# Mutating a nanobody against a TerB family protein

The target was a bacterial tellurite resistance protein of the TerB family, possibly a single domain of it.

Target sequence: MFLNKLSNNEKNAFLELAHYIARSDNDFSDKQKAIIQTYCLEMQINNIDFNQSSFEIKSVLENFKTENSQKIILLELMALVYSDNILHDKERDVLNQIIEIFNFNPALLNVYSEWTKSILAITAQGQALLEL

Starting nanobody sequence: QVQLVESGGGLVQAGGSLRLSCGASGTISEIPRLGWYRQASGKQRELVASIFADDTLDYADSVKGRFTISRDNAKNTVYLQMNSLKPEDTAVYYCKATTFPFYVEFNYWGQGTQVTVSS

Residues are numbered sequentially along each chain, not by an antibody convention. The site was mostly helical. The binder's CDR1 and CDR2 loops lay against the target's Asp30 to Leu41 and its loop residue Asn47. CDR3 shared that helix and also reached the target's Met1, Glu76, Ala79 and Leu120 to Gln127.

Each design added one mutation to the template, the best sequence found up to that point. All structures and binding effects described here, however plausible, were computed rather than measured.

## Phe52Tyr

Phe52Tyr, in CDR2, seemed to help binding in the prediction. Both rings rested against the target's Lys33, Ala34 and Gln37, and the binder's Glu105 gained a close contact with target Lys31. The hydroxyl may have suited these partly polar surroundings, although it formed no identified hydrogen bond. This design became the template.

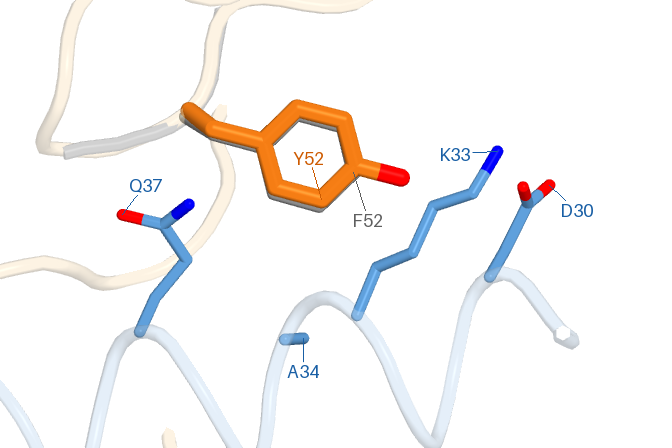
Phe52Tyr beside target Lys33, Ala34 and Gln37, with the old side chain gray, the new one orange and target residues blue. In every panel, a dashed line is a polar contact in that particular model; the text follows the consensus of the predictions, so the two can differ.

## Pro32Leu

Pro32Leu, in CDR1, greatly hurt predicted binding. Proline had nestled against the target's Ala34, Thr38 and Leu41, whereas the leucine design could not be placed reliably. The compact, rigid ring probably fitted the helix or shaped the loop in a way leucine could not.

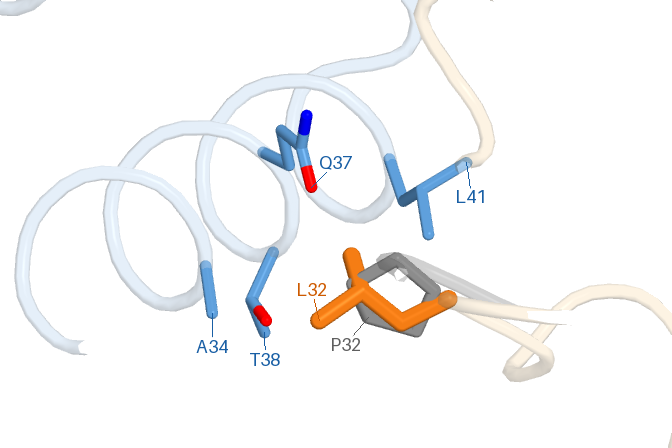
Pro32Leu with target Ala34, Gln37, Thr38 and Leu41.

## Asp54Tyr

Versus the template, the CDR2 variant Asp54Tyr was predicted to be a far weaker binder. Aspartate had hydrogen-bonded to the target's Gln37 and Asn47, with a further backbone bond to Gln37. Tyrosine gave no dependable complex, perhaps because a large ring could not reproduce that short-range network.

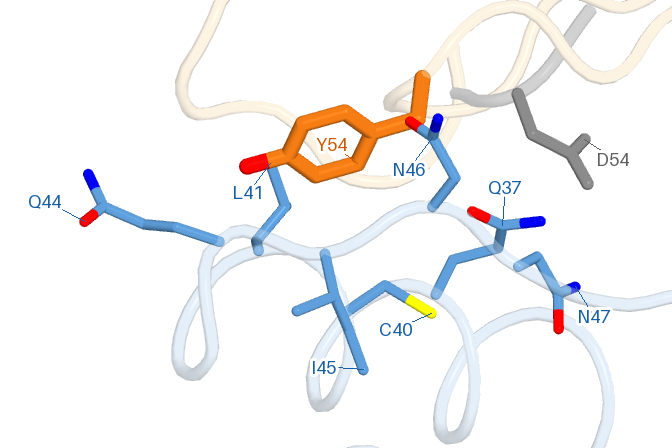
Asp54Tyr with target Gln37, Cys40, Leu41 and Asn47.

## Asp58Ser

With Asp58Ser included, the binder was expected to track the template closely. This CDR2 aspartate had sat near the like charge of target Asp30, while serine made no lasting contact. Any relief of repulsion may have been offset by the binder's Arg33, which lost its packing against target Asp30 and Ala34. The mutation was not kept.

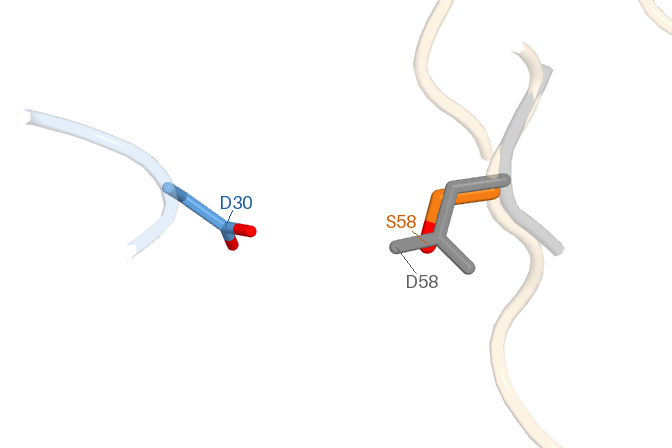
Asp58Ser with target Asp30.

## Phe100Gln

The model suggested that Phe100Gln, in CDR3, left affinity lower than before. Phenylalanine had covered the target's Lys31, Ala34, Ile35 and Thr38. Glutamine still touched Ala34 and Ile35 and added hydrogen bonds to Thr38 and the Ile35 backbone, but the binder's Pro32, Arg33 and Tyr52 each lost contact with a target residue. The new bonds apparently did not repay the loss of a broad nonpolar surface.

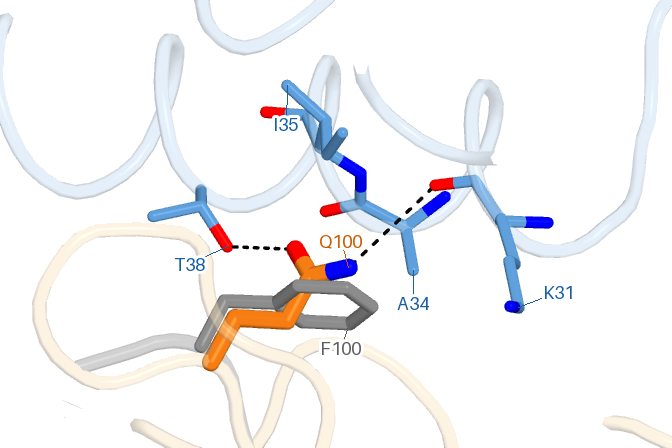
Phe100Gln with target Lys31, Ala34, Ile35 and Thr38.

## Asp54Asn

Judged against the template, the modelled hold of Asp54Asn was far looser. The bonds to target Gln37 and Asn47 gave way to an uncertain placement of the binder. Asparagine is nearly the same size as aspartate, so bulk was an unlikely cause. The two target amides may have needed a charged partner with two accepting oxygens.

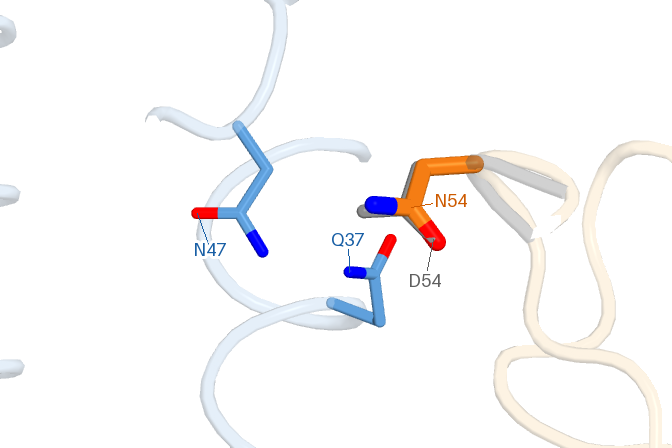
Asp54Asn with target Gln37 and Asn47.

## Glu30Asp

Glu30Asp, in the binder's CDR1, seemed not to matter for predicted binding. Both acids only grazed target Leu41, so shortening the side chain probably changed little at the interface. Glutamate stayed.

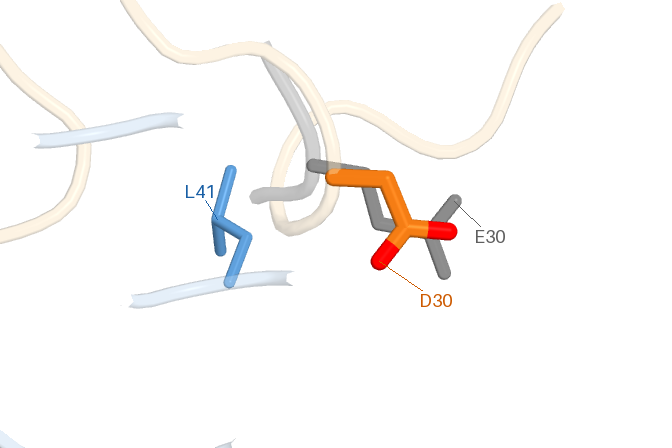
Binder mutation Glu30Asp with target Leu41.

## Ala53Tyr

Ala53Tyr, in CDR2, hurt computed binding. Alanine had touched only target Leu41, while tyrosine also reached Gln37 and Cys40, and the binder's Arg33 lost contact with target Ala34. The wider contact brought no benefit, possibly because the ring crowded the bonding network of neighboring Asp54.

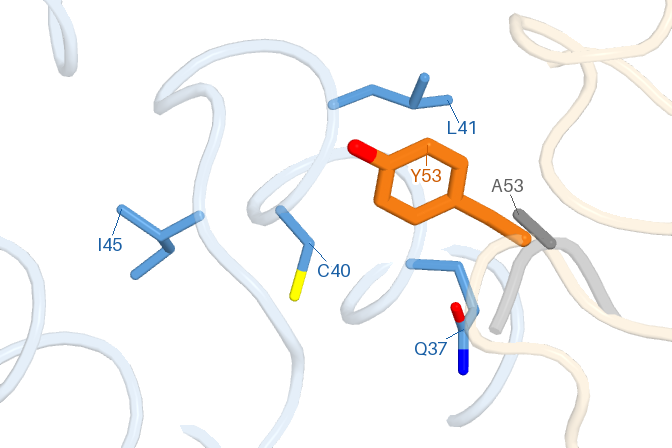
Ala53Tyr with target Gln37, Cys40, Leu41 and Ile45.

## Asp54Thr

The Asp54Thr variant was predicted to bind far more weakly than the template. No trustworthy arrangement replaced the one in which aspartate bridged target Gln37 and Asn47. Threonine is small and polar, but its single neutral hydroxyl was presumably a poor substitute for a carboxylate.

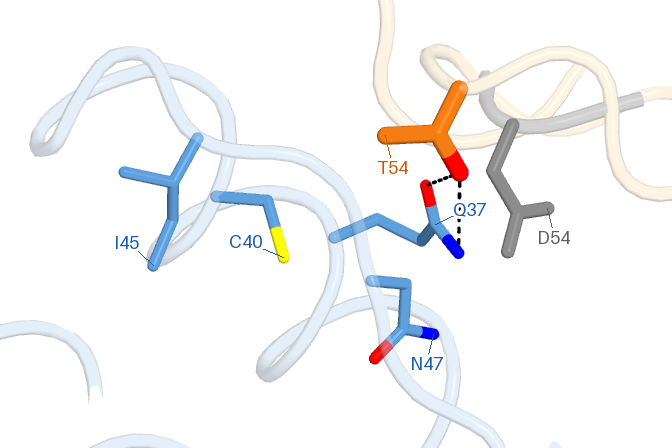
Asp54Thr with target Gln37, Cys40, Ile45 and Asn47.

## Phe102Asn

With Phe102Asn in CDR3, the binder was expected to outbind the template. Asparagine preserved the ring's contacts with target Met1 and Thr123 and added a hydrogen bond to Thr123, although the binder's Arg33 lost contact with target Ala34. An amide probably suited the threonine hydroxyl better than a ring did. This design, which retained Tyr52, became the template.

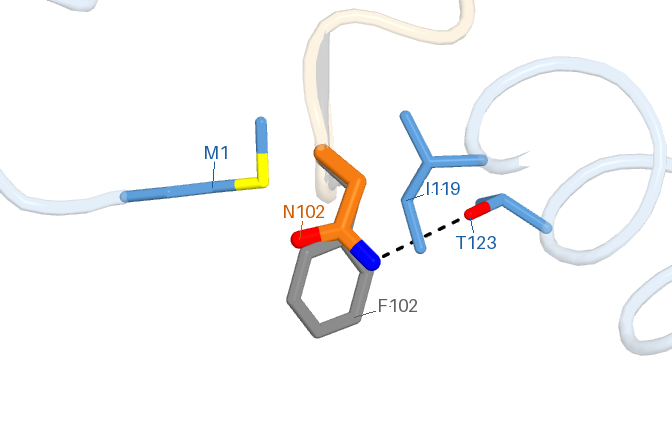
Phe102Asn with target Met1, Ile119 and Thr123.

## Pro101Phe

The model suggested that Pro101Phe, in CDR3, raised affinity. Proline had only brushed target Thr123, whereas phenylalanine lay against it.

The binder's Tyr103 also changed partners. It gained contact with target Ile35 and a hydrogen bond to Tyr39, while losing contact with Thr38 and bonds to Glu42 and the Met1 backbone. The binder's Pro32 newly touched target Gln37. The gain could therefore have come from the ring or from a resettled loop. Phe101 joined Tyr52 and Asn102 in the template.

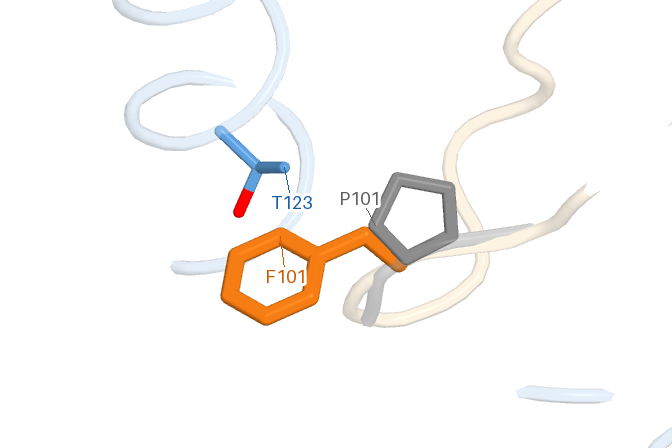
Pro101Phe with target Thr123.

## Asp54Leu

Against the updated template, the predicted hold of Asp54Leu was far looser. Leucine kept the backbone hydrogen bond to target Gln37 and touched Cys40, Asn46 and Asn47, but the side-chain bonds to Gln37 and Asn47 disappeared. The binder's Pro32 also lost contact with Gln37. As with tyrosine, asparagine and threonine, the missing carboxylate was the likeliest explanation.

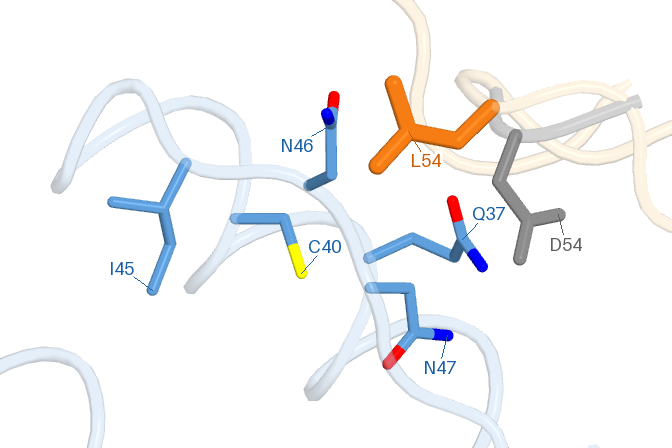
Asp54Leu with target Gln37, Cys40, Asn46 and Asn47.

## Ser29Arg

Ser29Arg, in CDR1, appeared to make no difference to modelled binding. Both residues had only marginal contact with target Leu41, and the binder's Pro32 exchanged target Gln37 for Thr38. The added charge seemed to find no partner, and serine was retained.

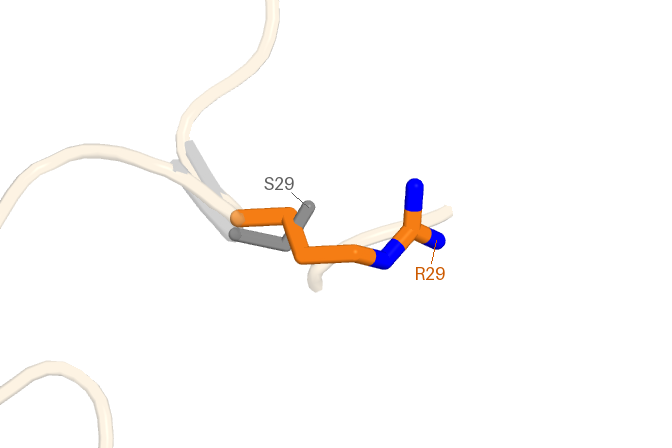
Ser29Arg, with no target residue near enough to be drawn.

## Glu30Met

Glu30Met in the binder neither helped nor hurt predicted binding. Methionine settled against target Leu41, which glutamate had only skimmed. The nonpolar pairing was chemically sensible but perhaps too peripheral to count, and it was not carried forward.

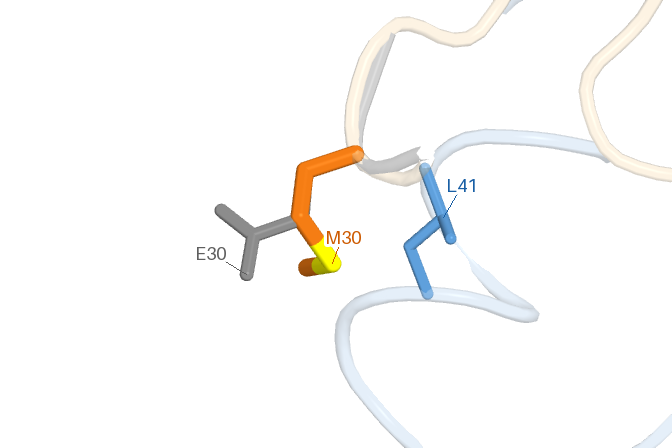
Binder mutation Glu30Met with target Leu41.

## Phe101Gln

Versus the template, Phe101Gln was predicted to be about an equally good binder. Glutamine largely gave up the ring's contact with target Thr123, while the binder's Phe106 gained one there. This suggested that the earlier improvement owed more to removing proline's backbone constraint than to adding a ring. Phe101 remained.

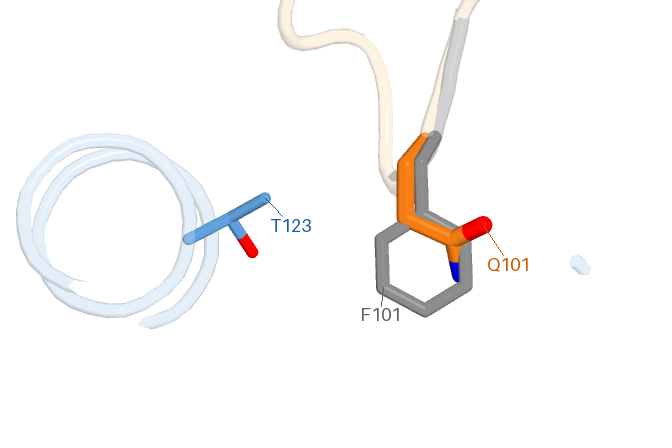
Phe101Gln with target Thr123.

## Arg33Leu

With Arg33Leu in CDR1, the binder was expected to perform much like the template. Arginine had touched target Asp30 and Ala34 and formed a salt bridge with Asp30, whereas leucine kept only the Ala34 contact. The salt bridge thus appeared dispensable, although arginine stayed in the template.

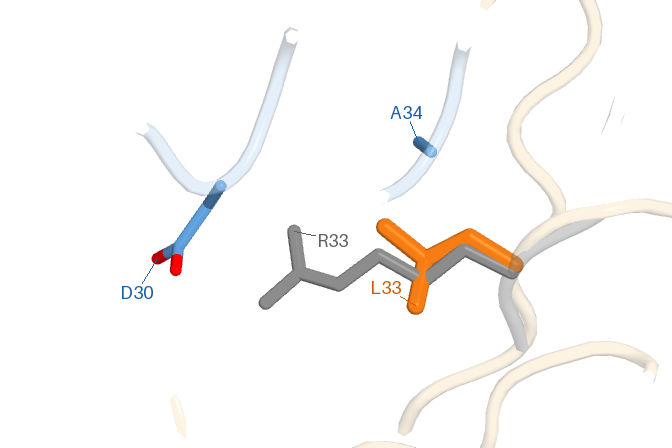
Binder mutation Arg33Leu with target Asp30 and Ala34.

## Arg33Phe

The model suggested that Arg33Phe lowered affinity. Phenylalanine lost the salt bridge to target Asp30 and scarcely reached Ala34. The binder's Tyr103 also left target Ile35 and Tyr39, including its hydrogen bond to Tyr39, and lay against Glu76, Trp115 and Ile119. Since leucine had managed without the salt bridge, the ring's poor fit and this shift were likelier causes.

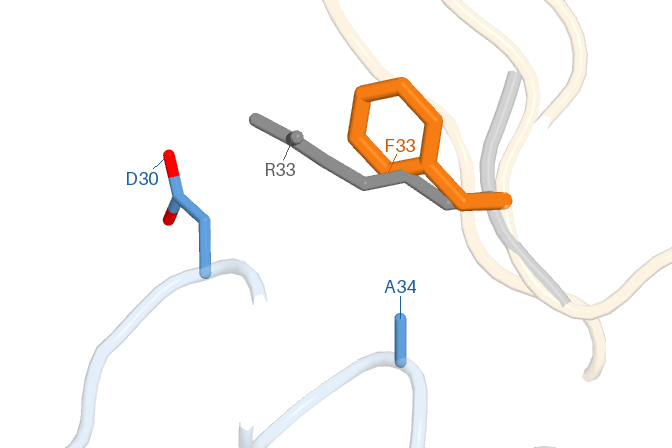
Binder mutation Arg33Phe with target Asp30 and Ala34.

## The final design

The best design carried Phe52Tyr, Pro101Phe and Phe102Asn. Its interface was modelled with confidence, and it was predicted to bind far better than the starting nanobody.

Final sequence: QVQLVESGGGLVQAGGSLRLSCGASGTISEIPRLGWYRQASGKQRELVASIYADDTLDYADSVKGRFTISRDNAKNTVYLQMNSLKPEDTAVYYCKATTFFNYVEFNYWGQGTQVTVSS

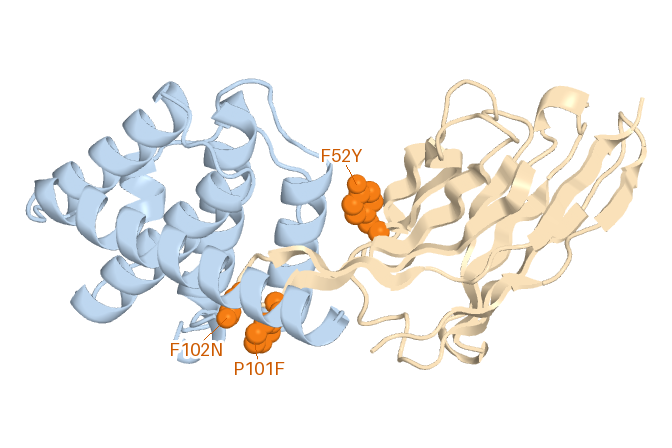
The final complex, with the target pale blue, the binder pale orange and the side chains that differ from the start as orange spheres.

## What the target wants from a binder

The predictions favored aspartate at binder position 54, bonded to target Gln37 and Asn47, and every replacement tried was heavily penalized. Along the target helix from Lys31 to Leu41, they favored proline at binder position 32, tyrosine at 52, a small side chain at 53 and a nonpolar ring at 100.

Near target Thr123, they favored a hydrogen-bonding asparagine at binder position 102 and a replacement for proline at 101, where phenylalanine and glutamine served about equally. The binder's Tyr103 made extensive contacts, including bonds to target Tyr39 and Glu76, but it was never mutated, so its importance remained an inference.

Binder positions 29, 30 and 58 tolerated the changes tried, and 33 accepted arginine or leucine. The predictions argued against removing the carboxylate at 54, placing leucine at 32 or glutamine at 100, and introducing aromatic rings at 33 or 53.